Scientist: How does a small protein grip a surface that mixes an exposed strand edge, greasy side chains and several arginines? That is the problem posed by this LURP-one-related family protein from Rothia.

The target sequence: MMRQLYAAQKIFKITDHYVVTDEGGYTVYQVDENYRVLGKNMNVTNVETGVQFTLERQLGLGTVFNVGFSTGDQLYMRKRFKLAGLNIEAYLNQTPLQIGGSFWEGNFEIVLEGGIVAAIHKPRFKMRDKYQITVYDQRFQDLAIAVLIVVDYLSDQRQKNRPRISFHGS

The starting minibinder, 84 residues long: GILTVEIDIDENTTLDSVLDQLAEAYELSESSVIKRQFREIIKSVIAAFKKYGSDLRYIEVTADADGDTITISVKVRTADDENQ

In silico complex, binder last:
């Protein structure tokens, strides 16, 4: 049986407590974040199960996120650029995740071992400022929320003052 | 060759956003020399953000690659510099 969850967009811009809710508006996840000059850490609690996970941007080469779950699971996500455009490399522990769709438009699917575990949709009518999360495999509900938070971060990284890059040859 | 990165920093600029854009340039480069230059530039940018924090207003990092040697030059401006 699939489940519907809802989250506000631009999760990394919220300075107060942030929640993910069910269809009835009841809180399912609480998200607490620390703003830091060097990056963000987010702590998320599933209030139904007590499972917690922490999302951390790894500082250094590449755009890499590590997510540690209180269950012992680890999610790795890395932004990649290829000729075909933006891609996301992702692993749950040692198992590849496929994350496909229109990231900029907030419409994507999460696939594990050939099965769709969740889909994220950004409605164009009503609730235009929210993500709708359809969880097809509830064993991976926490994973789907973690992936959503990372993708929301990656969509929000556009900046007015971009680095200017110049090269003088030889 | 010489690779230069300049960054103007305002209240909307974060280290994460800067690193994401530099990582994009790094990954799209097909030159091993330019990739090495970006690695050093990224290290310098991280160091500057750590050193100056919210006071940082501008950074310019120049990586001059000559053979096996890369020479890094860093220029910064801070909030104190802009208030004088």
């Amino acid at each position: 049986m699939m489940r519907q969850l809802y989250a506000a967009q631009k999760i990394f811009k919220i300075t107060d407590h942030y929640v993910v809710t069910d269809e009835g508006g009841y809180t399912v996840y609480q998200v607490d974040e620390n703003y830091r000059v060097l990056g963000k850490n987010m702590n998320v609690t599933n209030v139904e199960t007590g499972v917690q996970f922490t999302l951390e941007r790894q500082l250094g080469l590449g755009t890499v996120f590590n997510v540690g779950f209180s269950t012992g699971d680890q999610l790795y996500m890395r932004k990649r650029f290829k000729l075909a455009g933006l891609n996301i490399e992702a692993y749950l522990n040692q198992t590849p995740l496929q994350i496909g769709g229109s990231f900029w438009e907030g419409n994507f699917e999460i696939v594990l071992e050939g099965g769709i575990v969740a889909a994220i949709h950004k409605p164009r009518f009503k609730m235009r400022d929210k993500y709708q999360i359809t969880v097809y495999d509830q064993r991976f509900q926490d994973l789907a929320i973690a992936v959503l938070i990372v993708v929301d971060y990656l969509s929000d990284q556009r900046q007015k003052n971009r680095p200017r890059i110049s090269f003088h040859g030889s | 060759g010489i690779l230069t990165v300049e960054i103007d920093i305002d209240e909307n600029t974060t280290l994460d956003s800067v690193l994401d854009q530099l990582a994009e340039a790094y990954e799209l480069s097909e030159s091993s020399v330019i990739k090495r230059q970006f690695r050093e530039i990224i290290k310098s940018v991280i160091a500057a953000f750590k050193k100056y924090g919210s006071d940082l207003r501008y950074i310019e990092v120049t990586a001059d690659a000559d053979g096996d040697t890369i020479t890094i030059s860093v220029k910064v401006r801070t909030a104190d510099d802009e208030n004088q």

Colleague: It has to satisfy backbone hydrogen bonds, cover nonpolar patches and accommodate positive charge together. Our structures and outcomes are all computed, not measured. Each mutant is compared with the reference, the best design so far.

Scientist: How would Gly1→Ser/Glu27→Gln change the interaction with the target?

Colleague: It is predicted to weaken it. Gly1 only grazes the target, while Glu27, in the binder's first helix, forms salt bridges with target Arg78 and Arg80. Removing that charge may hurt, but the mutant has no reliable placement, so its contacts are unknown.

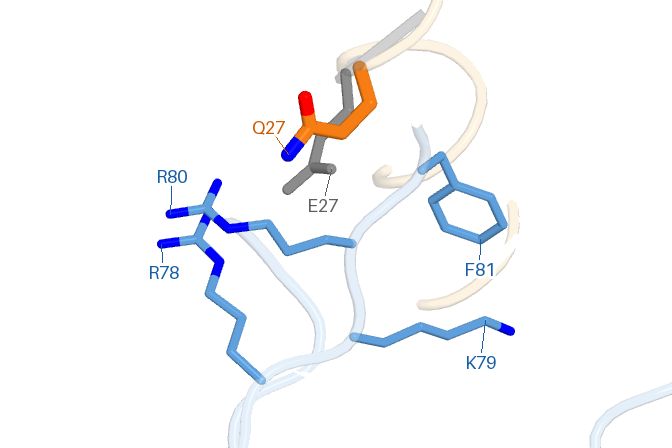
Glu27→Gln overlaid on the earlier pose near target Arg78, Arg80 and Phe81, with the old side chain gray, the new one orange and target residues blue. These views use one predicted model apiece and draw its polar contacts as dashes; the text counts only contacts that most of the models share.

Scientist: Would Asp16→Glu/Asp20→Arg make the binder better?

Colleague: Probably not; the prediction looks worse, with no trustworthy binding position. In the first helix, Asp16 pairs with target Arg57, and Asp20 with target Lys79 and Thr63. Lengthening one acid and reversing the other's charge could both disturb this polar patch.

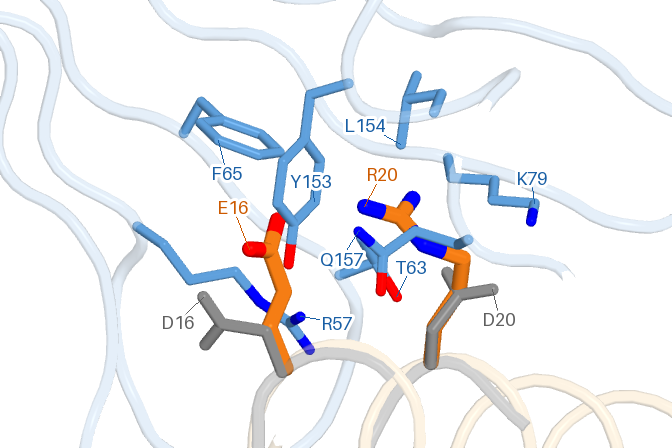
Asp16→Glu/Asp20→Arg overlaid on the earlier pose near target Arg57, Thr63 and Lys79.

Scientist: What's the effect of Thr4→Ala/Phe38→Met on binding?

Colleague: Negative, as predicted, and the placement becomes uncertain. Thr4, in the binder's first strand, bonds backbone to backbone with target Ser166, and Phe38, in its second helix, rests on target Ile165. Alanine can make the same bond but favors strands less, which might matter.

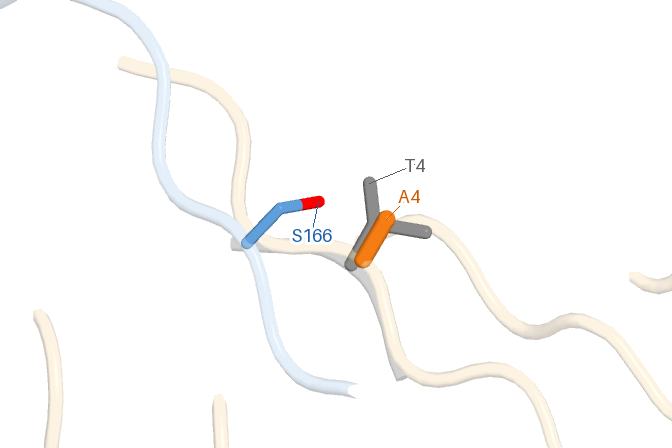
Thr4→Ala beside target Ser166.

Scientist: Could Leu3→Ala/Leu19→Met give the binder a tighter hold?

Colleague: No, a looser hold is expected, again without a dependable pose. Leu3 lies against target Phe167, while Leu19 only brushes the region around target Leu59. Alanine would cover less of the aromatic ring, though either change could be responsible.

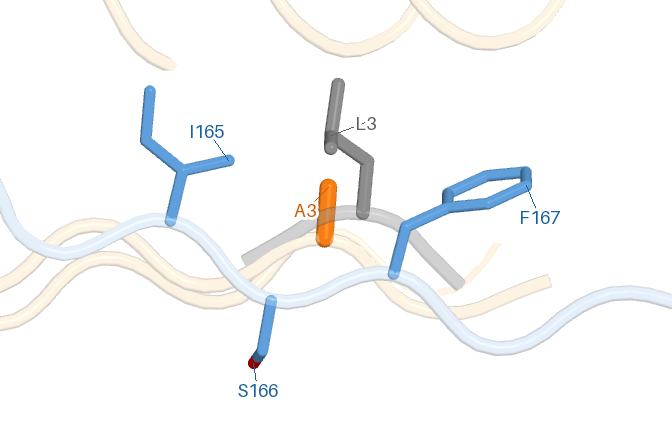
Leu3→Ala near target Ile165, Ser166 and Phe167.

Scientist: How would Asp20→Glu/Tyr26→Leu alter the interaction?

Colleague: It would weaken the modelled binding and leave the placement unresolved. Glutamate keeps Asp20's charge but may overreach target Thr63 and Lys79. Leucine also removes the broad ring that Tyr26 sets against target Leu61.

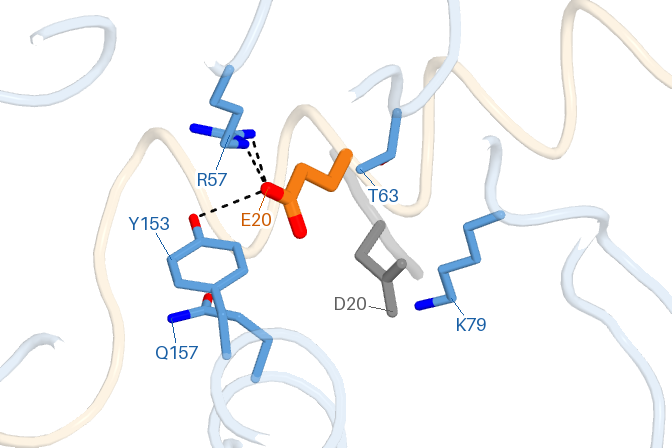
Asp20→Glu near target Arg57, Thr63 and Lys79.

Scientist: Would Leu3→Ile/Ile7→Met/Asp20→Ser/Lys50→Glu improve it?

Colleague: Probably not; it looks worse, and no convincing complex is predicted. Leu3, Ile7 and Lys50 touch target Phe167, Pro163 and Leu38, respectively, and serine cannot keep Asp20's salt bridge. With four changes, none can be singled out.

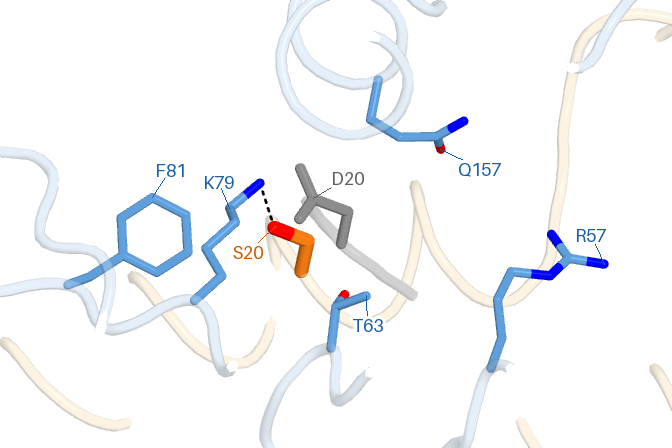
Asp20→Ser near target Arg57, Thr63 and Lys79.

Scientist: What does Gly1→Phe/Glu6→Gln do to binding?

Colleague: Positive, by prediction, so this becomes the reference. The binder's first strand slides two residues along the target's. Ile2 now pairs with target Ser170 instead of His168, and Thr4 with His168 instead of Ser166. Binder Val5 replaces Leu3 against target Phe167.

Glu6 had a salt bridge and backbone bond with target Arg164, whereas Gln6 pairs with Ser166 and hydrogen-bonds to His168. Phe1 lies against target Gly169 and Ser170, where glycine offered little. Releasing the bridge and adding a ring may together favor the new alignment.

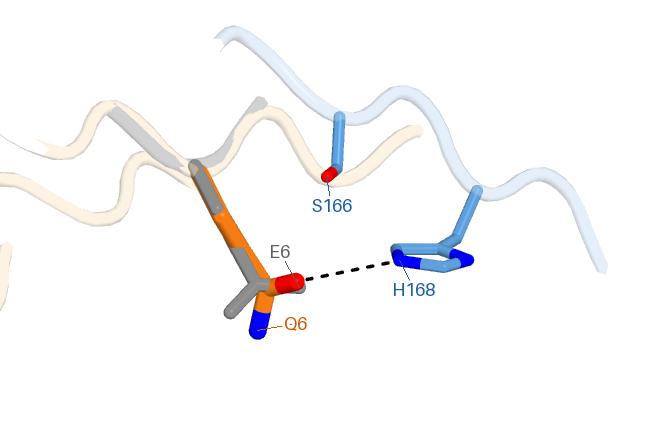
Glu6→Gln beside target Ser166 and His168, with the old binder overlaid on the new pose.

Scientist: Could Asp8→Gln/Asp20→Ala tighten the hold?

Colleague: No, the predicted hold is looser. Gln8 keeps Asp8's backbone bond to target Arg164 and adds packing there, but Ala20 loses the links to target Thr63 and Lys79. The binder shifts, and its Leu15 leaves target Leu38 and Leu59.

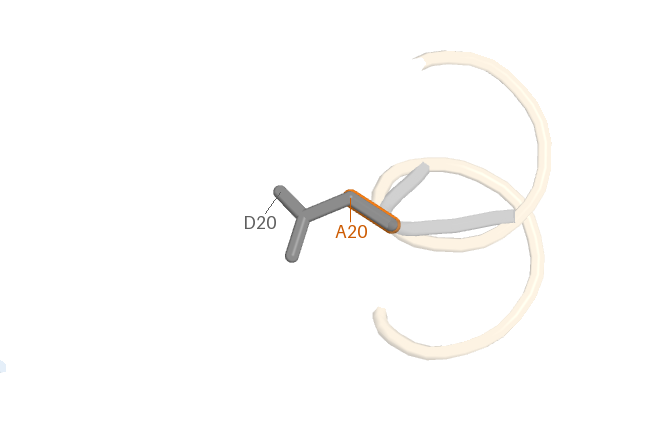
Asp20→Ala, with the old binder overlaid on the new pose and no target residue close enough to draw.

Scientist: How would Ile2→Gln/Asp8→Gln affect the interaction?

Colleague: It likely wouldn't change the computed binding, so the reference stays. Both positions keep their backbone bonds, to target Ser170 and Arg164, and such bonds need no particular side chain. Since Gln8 is tolerated here, Ala20 is the likelier culprit in the previous mutant.

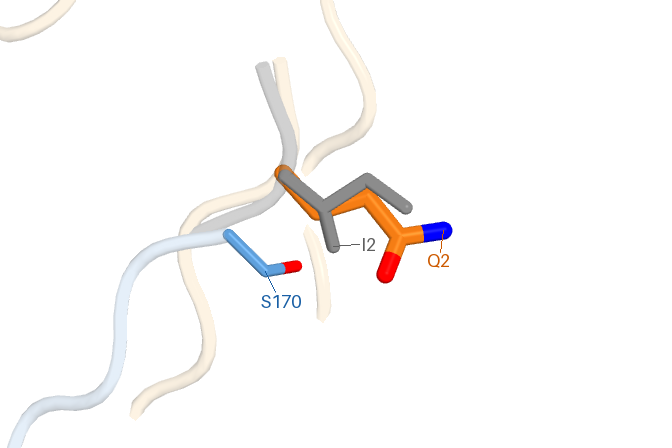
Ile2→Gln beside target Ser170.

Scientist: Would Gln21→Glu/Ala23→Ser make a better binder?

Colleague: Probably, yes, according to the prediction, and both changes carry forward. Gln21 simply lay against target Arg162 and Ile165, while Glu21 adds a salt bridge to that arginine. Ser23 keeps alanine's contact with target Gly62 and adds a hydrogen bond to its backbone. Binder Asp20 also trades target Lys79 for Arg57 and bonds to Tyr153. Better polar pairing along this helix plausibly explains the gain.

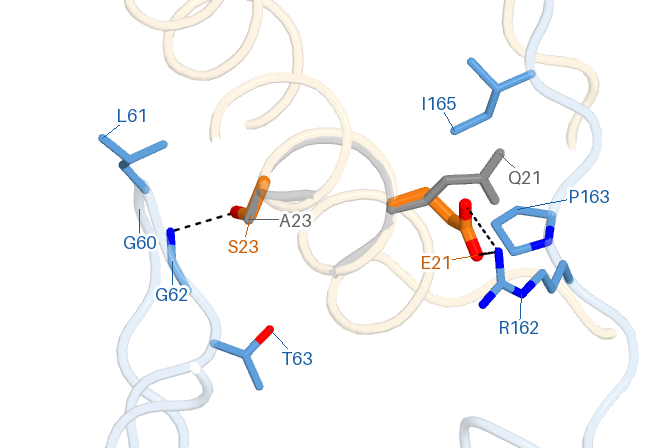
Gln21→Glu/Ala23→Ser near target Gly62, Arg162, Pro163 and Ile165.

Scientist: And the effect of Leu15→Val/Thr62→Val?

Colleague: Positive in the model, making this the new reference. Leu15 touched target Leu38, and the shorter Val15 touches both Leu38 and Leu59. Binder Asp16 gains contacts with target Gly39 and Lys40, so the helix may sit more snugly, although Glu27 loses its bridge to target Arg80. Binder position 62, in the second strand, has no lasting target contact either way, but could contribute through the fold.

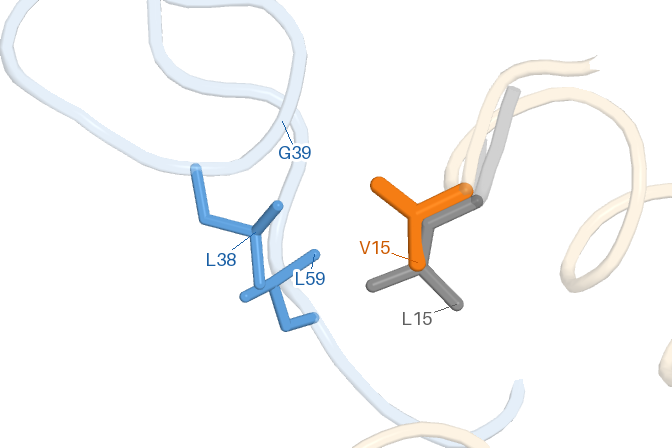
Leu15→Val near target Leu38, Gly39 and Leu59.

Scientist: Could Val5→Ile/Glu27→Met give a firmer grip?

Colleague: No, the predicted hold stays similar, and the reference stands. Ile5 meets target Phe167 as valine does. Met27 gives up the salt bridge to target Arg78 and leans on Phe81, perhaps an even trade. So a charge at position 27 seems dispensable in this design.

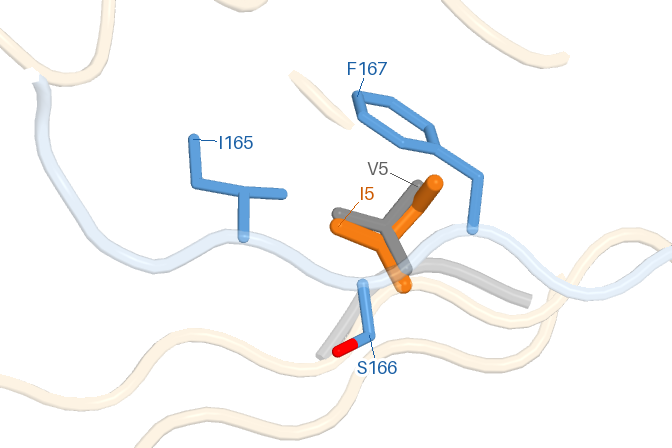
Val5→Ile near target Ile165, Ser166 and Phe167.

Scientist: How would Gln37→Arg/Phe38→Leu/Ala48→Val/Ile72→Val change the interaction?

Colleague: It is expected to strengthen it, and all four join the reference. Binder Leu38 rests on target Phe167, as Phe38 did by this stage. Positions 37 and 48 in the second helix and 72 in the third strand make no persistent target contact, before or after. The contacts don't explain this gain.

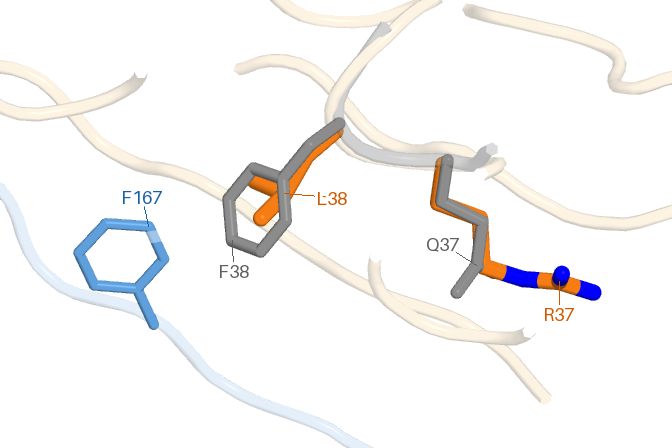
Phe38→Leu and Gln37→Arg, shown with target Phe167.

Scientist: Would Leu3→Met/Lys50→Glu make the binder better?

Colleague: Probably not; it looks worse in the prediction. Met3 reaches target Phe167, where Leu3 only skims His168. However, Glu50 nearly loses lysine's contact with target Leu38, and binder Asp16 no longer nestles against target Gly39 and Lys40. Lysine's longer hydrocarbon stem may suit that leucine better, though the changes aren't separated.

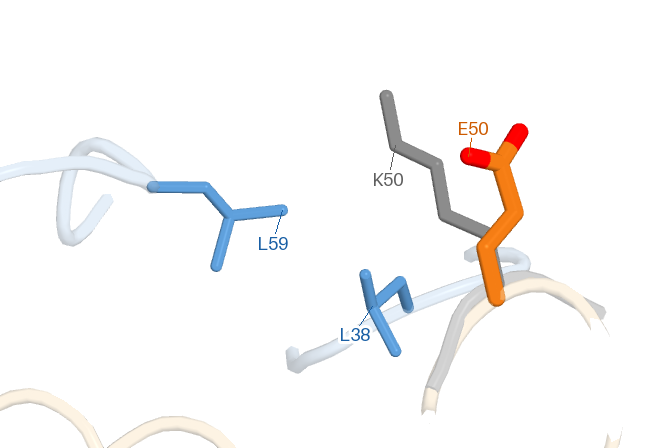
Lys50→Glu near target Leu38 and Leu59.

Scientist: What's the effect of Phe1→Ser/Glu21→Gln?

Colleague: Negative, as computed. Ser1 hardly reaches target Ser170, losing the ring's contact with Gly169 and Ser170. Gln21 hydrogen-bonds to the backbone of target Pro163 but gives up the Arg162 salt bridge. Either loss could account for the decline.

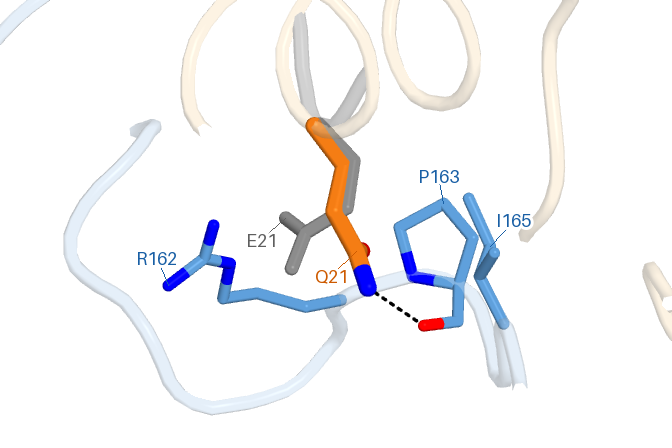
Glu21→Gln near target Arg162, Pro163 and Ile165.

Scientist: Which design comes out best overall?

Colleague: The one carrying Gly1→Phe/Glu6→Gln/Leu15→Val/Gln21→Glu/Ala23→Ser/Gln37→Arg/Phe38→Leu/Ala48→Val/Thr62→Val/Ile72→Val. It is predicted to be far better than the start, with a confidently modelled interface.

Its sequence: FILTVQIDIDENTTVDSVLDELSEAYELSESSVIKRRLREIIKSVIAVFKKYGSDLRYIEVVADADGDTITVSVKVRTADDENQ

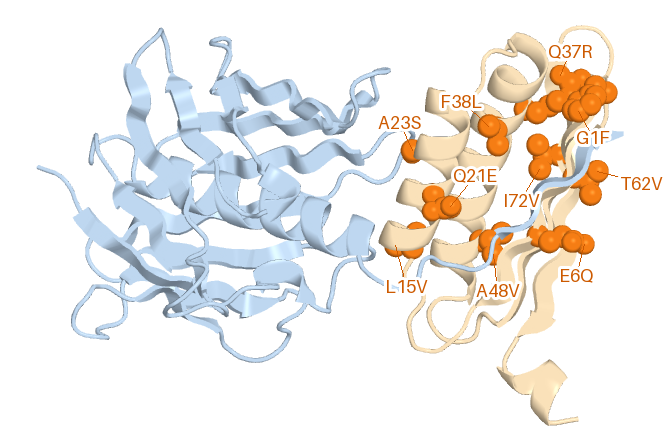
The whole final complex, with the target pale blue, the binder pale orange and side chains that differ from the start as orange spheres.

Scientist: So what does this target want from a binder?

Colleague: The predictions favor a strand whose positions 2, 4, 6 and 8 pair with the backbone of target Ser170, His168, Ser166 and Arg164, with a bulky ring at binder position 1 and a neutral amide at 6.

Along the first helix, they favor acids: Asp16 and Asp20 facing target Arg57, and Glu21 and Glu24 facing target Arg162. A small hydroxyl at 23 suits the backbone of target Gly62.

Nonpolar side chains supply the rest. Binder Val5, Leu22 and Leu38 cover target Phe167, Val15 meets target Leu38 and Leu59, Tyr26 meets Leu61, and Leu28 meets Phe81.

The predictions argue against replacing Asp20, placing glutamate at 50, or removing the ring at 1 together with the charge at 21. Every mutant combines changes, so these preferences remain inferences for any single position.